# Substitutions in a minibinder against a DUF1905 protein

The surface this binder covers is made largely of β-strands, bordered by loops and short stretches of helix, and it mixes aromatic side chains with polar and charged ones. It belongs to a DUF1905 domain-containing protein from the Parcubacteria group. The binder is a helical miniprotein of 78 residues.

Target sequence: MKVKNLSFKAKVWLWPGESASWHFTSVPKEESVKLREKYKGLHRGWNSIKVQAKVGKTVWETSIFFDSKSAQYMLPLKASVRKAEGIFHGDPIQVKLKIL

Starting binder sequence: SLRDALEEAAAHAWGFMNAAKSAAEQGEDPRPALRNVGYWAPIVIRLAREAGSRRTLRMARGVLRERRRRIEALRRQQ

Modelled complex:
């Protein structure tokens, strides 16, 4: 079975900033657009995609969500992952995603 | 933990609402994403109340209001 894998470095950002501070990182725009167009060409759901994510030694399952404003998929970084890997907003992190 | 559960649920509620908006902007059916908002946002409300997070509670209620508006708009166009 062929599994699509992505590997990238990106900064951690906060959303929506003023009222709440959830942590996300963004799949680079070029990879995001390619992934979106692949799923659209296959007539598959593209606005949210289930993934297995890895940062450092921590692996977890979640979804990435397409944001049309940035043309990027956004990966949420929950508290347990941030604690385990010492992640704070603004940090660059190396991310590996396996599309499920 | 309560914080981890709240953060995951909130990220999904917000993420699916953003996905619904993106689908609509691209001429795609937003209903699957809106259904997921309907699943996750009530979970956020429950967890936010337990955690005492008034800001997260306000956000989740706002997300449900936006979902309702979008569903109603889709019905009027049919």
């Amino acid at each position: 079975m062929k599994v699509k894998n992505l590997s990238f470095k990106a900064k951690v950002w906060l959303w929506p900033g003023e009222s709440a501070s959830w942590h996300f990182t963004s799949v680079p725009k070029e990879e995001s657009v390619k992934l979106r167009e692949k799923y659209k060409g296959l007539h598959r759901g593209w606005n949210s995609i289930k993934v297995q994510a890895k940062v450092g030694k921590t692996v977890w399952e979640t979804s990435i969500f397409f944001d049309s404003k940035s043309a990027q998929y956004m990966l949420p970084l929950k508290a347990s992952v941030r604690k385990a890997e010492g992640i704070f907003h603004g940090d660059p992190i190396q991310v590996k995603l396996k599309i499920l | 933990s309560l914080r981890d559960a709240l953060e995951e649920a909130a990220a999904h509620a917000w993420g699916f609402m953003n996905a619904a908006k993106s689908a609509a902007e691209q001429g795609e059916d937003p209903r699957p994403a809106l259904r997921n908002v309907g699943y996750w946002a009530p979970i956020v409300i429950r967890l936010a109340r337990e955690a005492g997070s008034r800001r997260t509670l306000r956000m989740a209620r706002g997300v449900l209001r936006e979902r309702r508006r979008r569903i109603e708009a889709l019905r009027r166009q049919q």

All structures and binding outcomes here are computer predictions, not measurements. Each trial alters the reference, meaning the best design so far, and is compared with it.

## Trial 1: p.Glu7Tyr

Binder Glu7, in helix 1, rests against target Trp22 and Ala79, hydrogen-bonds to the Ala79 backbone and forms a salt bridge with Arg82. What does p.Glu7Tyr do to target engagement?

Prediction: Probably much weaker engagement. No reliable bound arrangement emerges. Tyrosine is bulkier and uncharged, so crowding or loss of the salt bridge may be responsible.

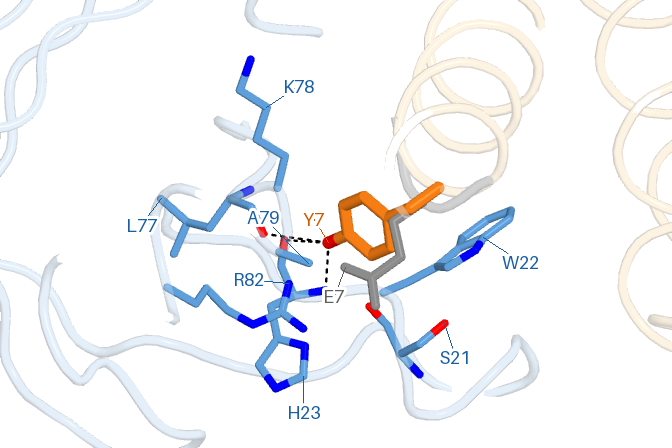
The p.Glu7Tyr site, with the old side chain gray, the new one orange, and target residues including Trp22, Ala79 and Arg82 blue. Throughout, dashed lines are the polar contacts of just the one model drawn; the discussion ignores those that don't recur across predictions.

## Trial 2: p.Ala19His

Binder Ala19, in helix 1, touches Asn47 in a target loop. Is p.Ala19His a favourable change for binding?

Prediction: No, strongly unfavourable. The binder cannot be placed with confidence, perhaps because an imidazole ring overfills a space suited to a methyl group.

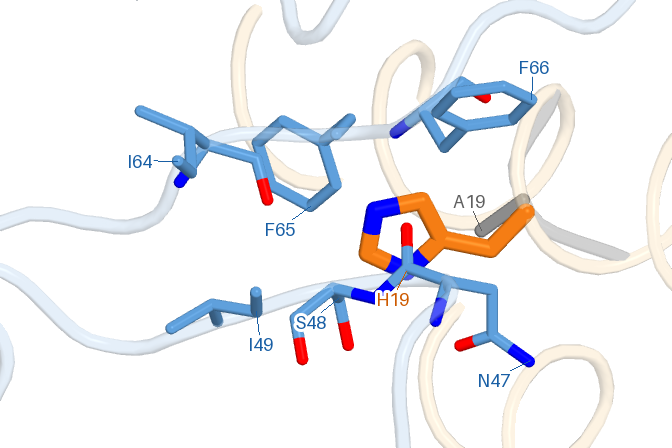
The p.Ala19His variant laid onto the reference pose, near target Asn47, Ser48 and Phe65.

## Trial 3: p.Ser22Tyr

Binder Ser22, in helix 1, hydrogen-bonds to the backbone of target Phe66 and Ser68. Would the p.Ser22Tyr variant outcompete the reference?

Prediction: No, it would plausibly lose by a wide margin. Its position on the target is uncertain. A large ring may prevent the close approach to the backbone that serine allows.

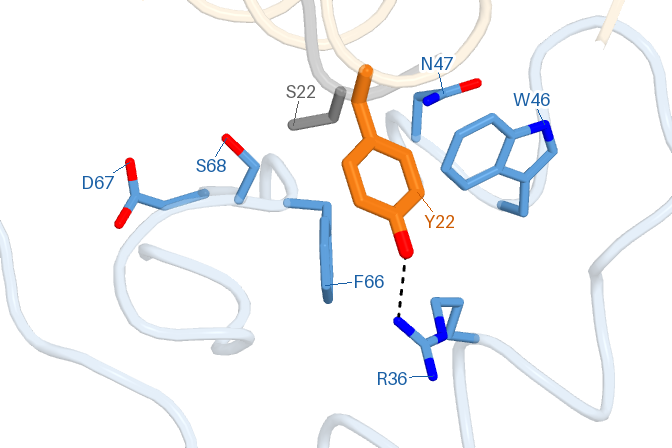
Substitution p.Ser22Tyr beside target Phe66, Asp67 and Ser68.

## Trial 4: p.Trp14Ile

Binder Trp14, midway along helix 1, lies against Trp15 on a target strand. How does p.Trp14Ile affect engagement?

Prediction: Probably stronger engagement, and this variant becomes the reference. Ile14 touches both Trp15 and Trp22 of the target, although binder Glu7 loses its contact with Trp22. A compact, branched hydrocarbon seems to fit against these rings better than another indole does.

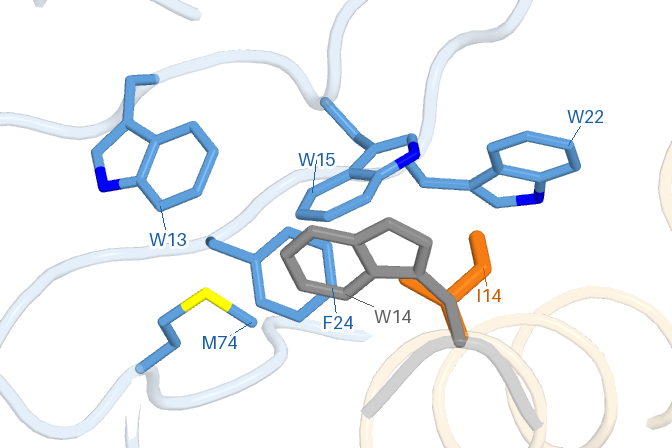
Substitution p.Trp14Ile among target Trp15, Trp22, Phe24 and Met74.

## Trial 5: p.Ile14Tyr and p.Gly15Trp

In helix 1, binder Ile14 contacts target Trp15 and Trp22, while binder Gly15 only grazes target Phe65. Do p.Ile14Tyr and p.Gly15Trp together favour binding?

Prediction: No, the pair is highly unfavourable. No dependable complex is obtained. The added aromatic bulk may hold the helix off the target, but neither substitution can be blamed individually.

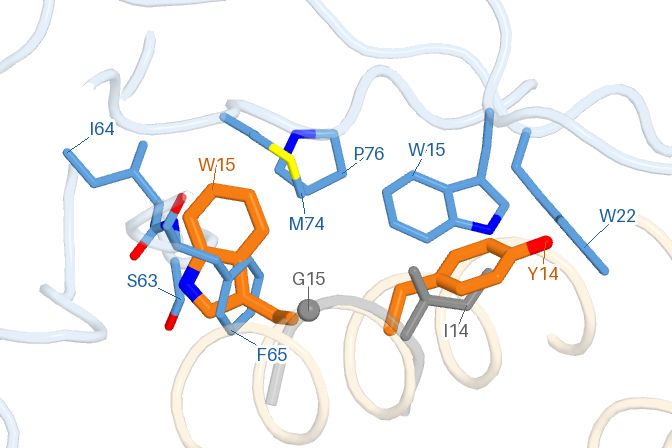
The variant with p.Ile14Tyr and p.Gly15Trp laid onto the reference pose, near target Trp15, Trp22 and Phe65.

## Trial 6: p.Glu7Arg

Binder Glu7 still touches target Ala79, bonds to its backbone and pairs with Arg82. Would p.Glu7Arg give the binder an edge over the reference?

Prediction: No, it would plausibly fall far behind. The modelling settles on no trustworthy placement. Reversing the charge likely turns attraction to target Arg82 into repulsion, and the tyrosine result also fits a preference for an acid here.

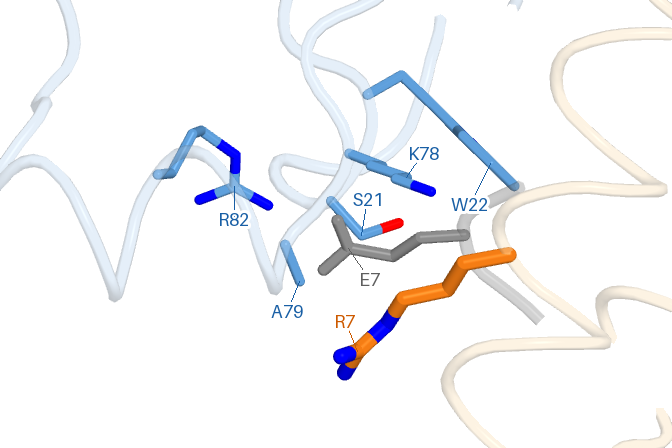
Substitution p.Glu7Arg near target Lys78, Ala79 and Arg82.

## Trial 7: p.Glu28Ala

In the reference, binder Glu28 reaches from the loop after helix 1 to form a salt bridge with target Arg36 and a hydrogen bond with Asn47. What is the consequence of p.Glu28Ala for engagement?

Prediction: Probably a large loss. Ala28 makes no lasting contact with the target. A methyl group can supply neither polar interaction, which likely leaves this edge poorly anchored.

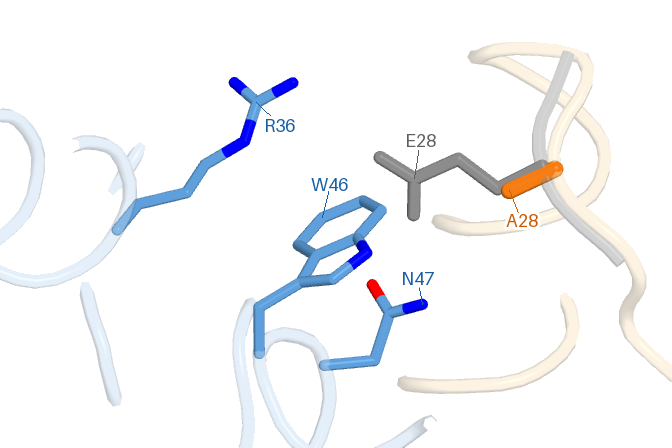
Substitution p.Glu28Ala with target Arg36, Trp46 and Asn47.

## Trial 8: p.Met17His and p.Ala33Asn

Neither binder Met17, in helix 1, nor binder Ala33, in helix 2, touches the target consistently. Is combining p.Met17His with p.Ala33Asn favourable for binding?

Prediction: Yes, strongly favourable, and both are carried forward. His17 lies against target Trp15, while Asn33 touches and hydrogen-bonds to target Asn47. The binder shifts, bringing its Ile14 to target Phe24 and its Ser22 into a hydrogen bond with target Asp67. Binder Asp4 gives up its bonds to target Ser80, and binder Ala10 leaves target Trp22. Ring packing and amide pairing may both help, but their shares cannot be separated.

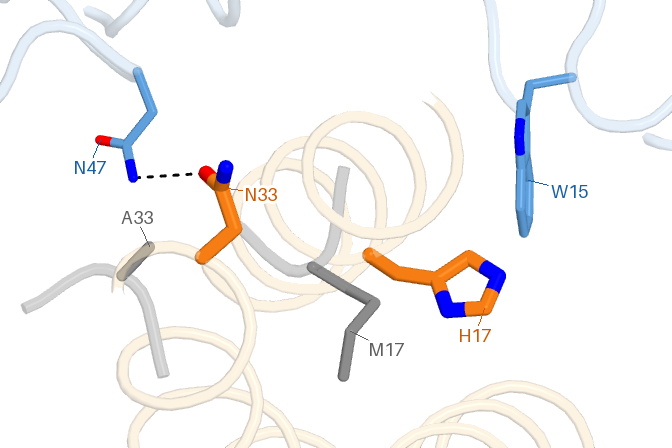
Substitutions p.Met17His and p.Ala33Asn with target Trp15 and Asn47.

## Trial 9: p.Phe16Tyr

Binder Phe16, in helix 1, sits against target Asn47, Ser48 and Phe65. Would the p.Phe16Tyr variant outcompete the reference?

Prediction: Plausibly not; they look evenly matched, and Phe16 stays. Tyr16 keeps the packing with target Ser48 and Phe65 and adds a hydrogen bond to Ser48, but no longer touches Asn47. The shared ring probably does most of the work.

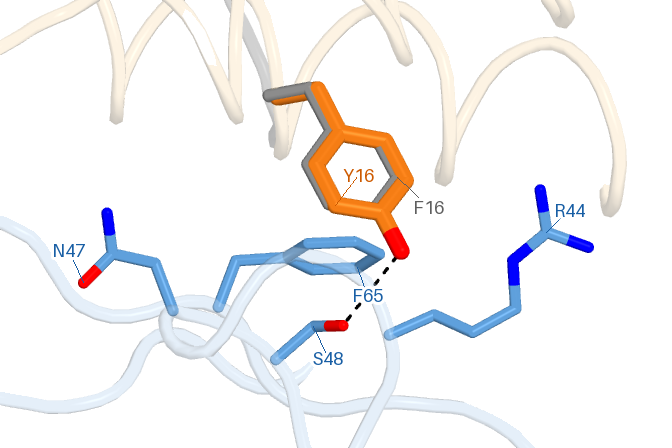
Substitution p.Phe16Tyr beside target Asn47, Ser48 and Phe65.

## Trial 10: p.Ile14Trp

Binder Ile14 now meets target Trp15, Trp22 and Phe24. What happens to engagement when p.Ile14Trp restores the starting residue?

Prediction: Probably much weaker engagement. Trp14 reaches only target Trp15, and the binder moves. Its Asp4 and Ala10 regain their earlier contacts, but its His17 leaves target Trp15, its Asn18 leaves target Met74, and its Ser22 loses the bond to target Asp67. The indole appears to displace its neighbours along the helix.

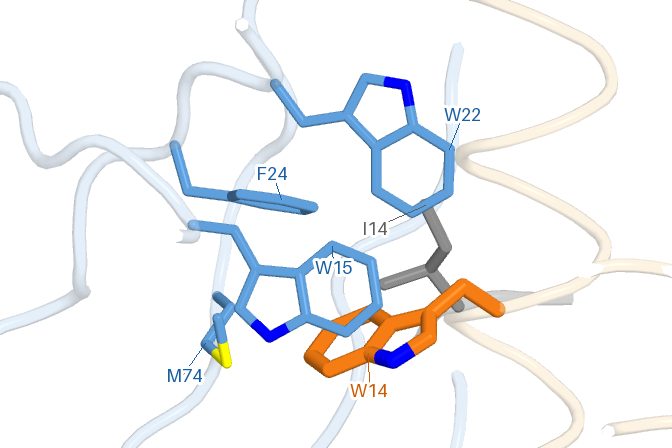
Substitution p.Ile14Trp among target Trp15, Trp22, Phe24 and Met74.

## Trial 11: p.Pro32Ile

Binder Pro32, early in helix 2, leans on target Trp46. Is p.Pro32Ile a favourable change for binding?

Prediction: No, unfavourable. Ile32 loses that contact and only brushes target Asn47. Proline often stacks well on aromatic rings and suits the start of a helix, and either property could matter here.

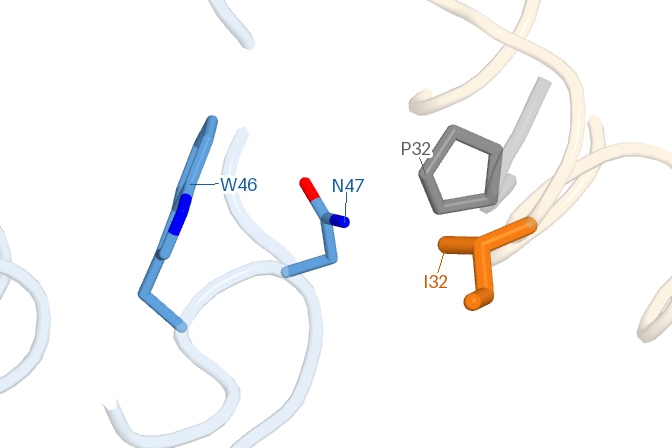
Substitution p.Pro32Ile near target Trp46 and Asn47.

## Trial 12: p.Ser22Asp

Binder Ser22 hydrogen-bonds to target Asp67 and nestles against both Asp67 and Ser68. Would the p.Ser22Asp variant beat the reference to the target?

Prediction: No, it would plausibly lose heavily. Asp22 bonds to the side chain and backbone of target Ser68, but the binder repositions. Its Gln26 parts from target Ser68 and Lys69, and its Asn18 trades target Met74 for Trp15. Repulsion from target Asp67 is a likely cause. Together with the tyrosine result, this suggests a site for something small and neutral.

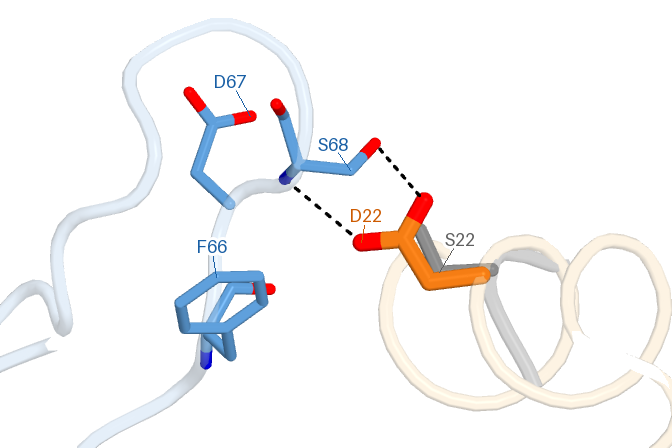
Substitution p.Ser22Asp near target Phe66, Asp67 and Ser68, with the old binder laid onto the new pose.

## Trial 13: p.Phe16Ile

The ring of binder Phe16 contacts target Asn47, Ser48 and Phe65. How does engagement respond to p.Phe16Ile?

Prediction: It probably weakens sharply. No convincing binding mode is found. Since tyrosine is tolerated, the site seems to need the reach and flat face of an aromatic ring beyond simple hydrophobicity.

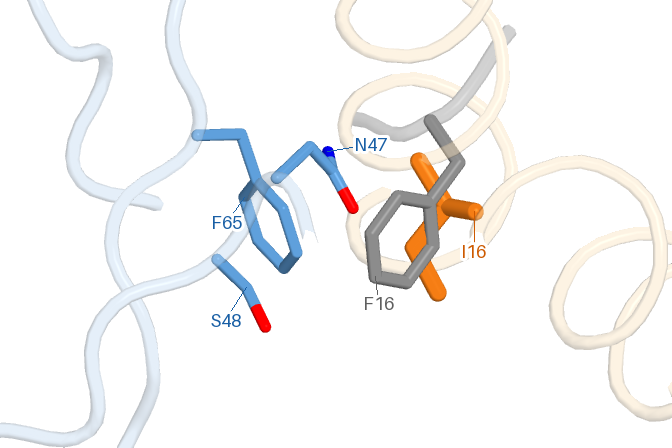
Substitution p.Phe16Ile with target Asn47, Ser48 and Phe65.

## Trial 14: p.Asn18Ile

Binder Asn18, in helix 1, rests on target Met74. Does p.Asn18Ile favour binding?

Prediction: Yes, it is favourable, and it joins the reference. Ile18 contacts target Trp15, Phe24 and Met74, a nonpolar patch that likely suits a hydrocarbon better than an amide. Elsewhere, binder Glu7 and Glu8 gain hydrogen bonds to target Ser80 and Thr62, respectively. Binder Ser22 loses its packing against target Ser68, and binder Arg55 releases target Ser21 and Trp22.

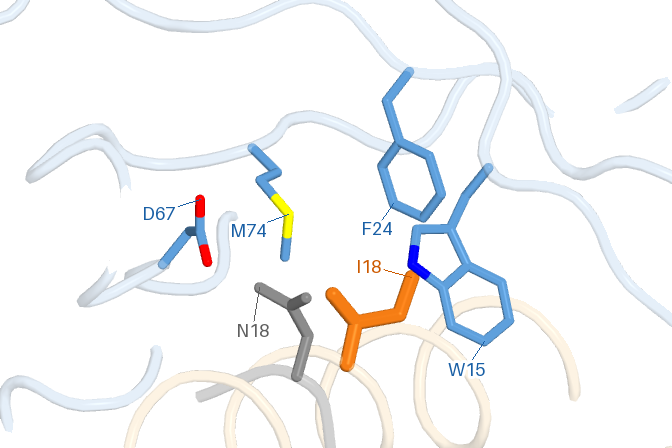
Substitution p.Asn18Ile among target Trp15, Phe24, Asp67 and Met74.

## Trial 15: p.Gln26Asp

Binder Gln26, at the end of helix 1, lies along target loop residues Ser68 and Lys69. Would the p.Gln26Asp variant outcompete the reference?

Prediction: No, it would plausibly trail far behind. Asp26 merely skims target Ser68 and makes no salt bridge with Lys69. Binder Glu7 and Glu8 lose their bonds to target Ser80 and Thr62, though some contacts form elsewhere. A short, strongly hydrated carboxylate may pack poorly against this loop.

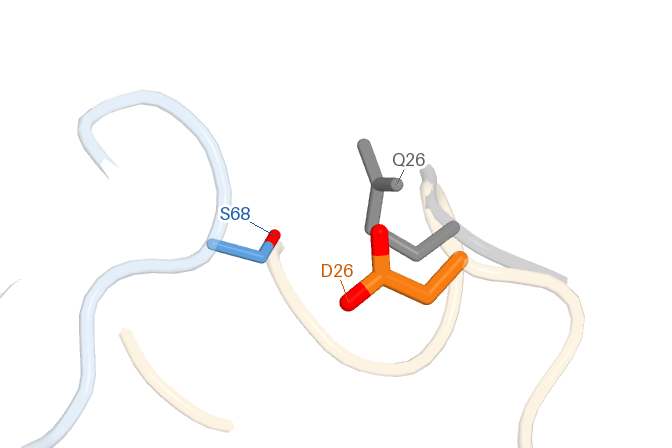
Substitution p.Gln26Asp beside target Ser68, with the old binder laid onto the new pose.

## Trial 16: p.Ile14Tyr and p.Arg55Glu

Binder Ile14 touches target Trp15 and Trp22, and binder Arg55, in helix 3, makes a backbone hydrogen bond to target Ser19. What do p.Ile14Tyr and p.Arg55Glu together do to engagement?

Prediction: Probably weaker engagement. Tyr14 hydrogen-bonds to target Trp15 and packs with Trp15 and Phe24, but leaves Trp22. Glu55 touches and bonds to target Ser19. As the binder shifts, its Glu7 exchanges contacts with target Lys78 and Ser80 for a salt bridge with Arg82. A poor fit for a ring at binder position 14 would agree with earlier trials, but the charge reversal may also contribute.

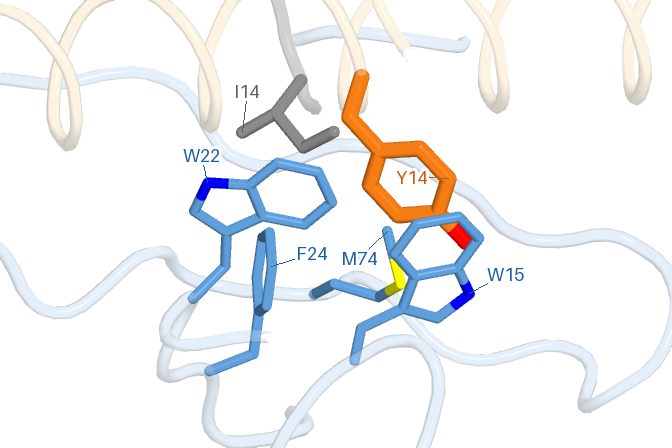
Substitution p.Ile14Tyr among target Trp15, Trp22, Phe24 and Met74.

## Trial 17: p.Gln26Val

Binder Gln26 rests against target Ser68 and Lys69. Is p.Gln26Val favourable for binding?

Prediction: Neutral, neither helpful nor harmful, so Gln26 stays. Val26 keeps the same contacts, and binder Glu25 gains a salt bridge with target Lys69. Set beside the aspartate result, this suggests that uncharged packing matters more here than the amide itself.

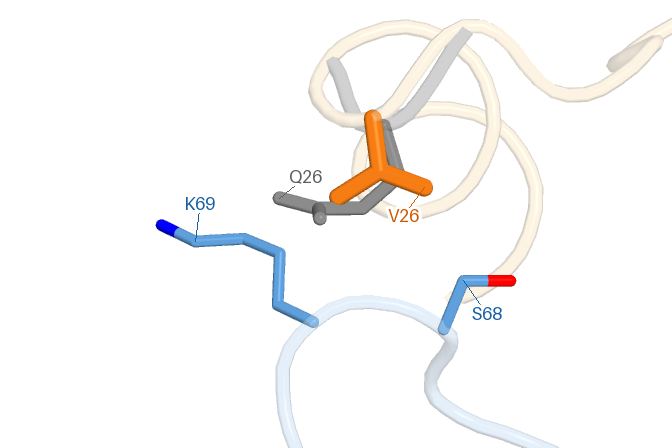
Substitution p.Gln26Val beside target Ser68 and Lys69.

## The resulting design

The best design overall carries p.Trp14Ile, p.Met17His, p.Asn18Ile and p.Ala33Asn. It is predicted to bind far better than the start, with a confidently modelled interface.

Final binder sequence: SLRDALEEAAAHAIGFHIAAKSAAEQGEDPRPNLRNVGYWAPIVIRLAREAGSRRTLRMARGVLRERRRRIEALRRQQ

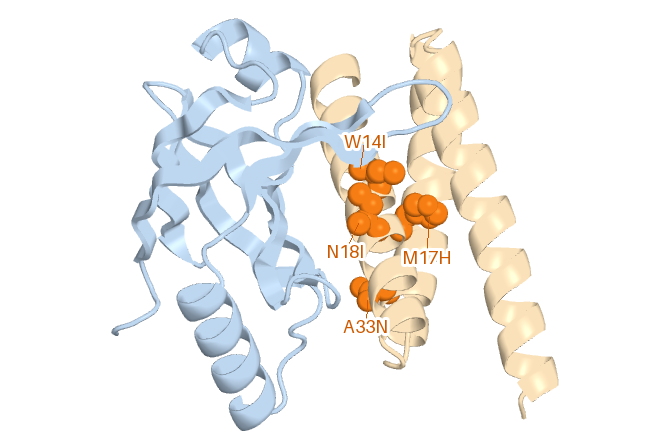
The whole final complex, with the target pale blue, the binder pale orange and side chains that differ from the start as orange spheres.

## What does this target want from a binder?

The predictions favour an interface carried mainly by binder helix 1. Its centre does best with isoleucine at positions 14 and 18, against target Trp15, Trp22, Phe24 and Met74, and with phenylalanine or tyrosine at position 16, against target Ser48 and Phe65. Binder His17 and Asn33 are favoured as a pair, reaching target Trp15 and Asn47.

Around that centre, the predictions favour glutamate at binder positions 7 and 28, small neutral residues at 19 and 22, glutamine or valine at 26, and proline at 32. They argue against tyrosine or arginine at 7, isoleucine at 16 or 32, rings at 19 or 22, aspartate at 22 or 26, and alanine at 28. Tryptophan at 14 is also disfavoured, and tyrosine there may be, although it appears only alongside other substitutions.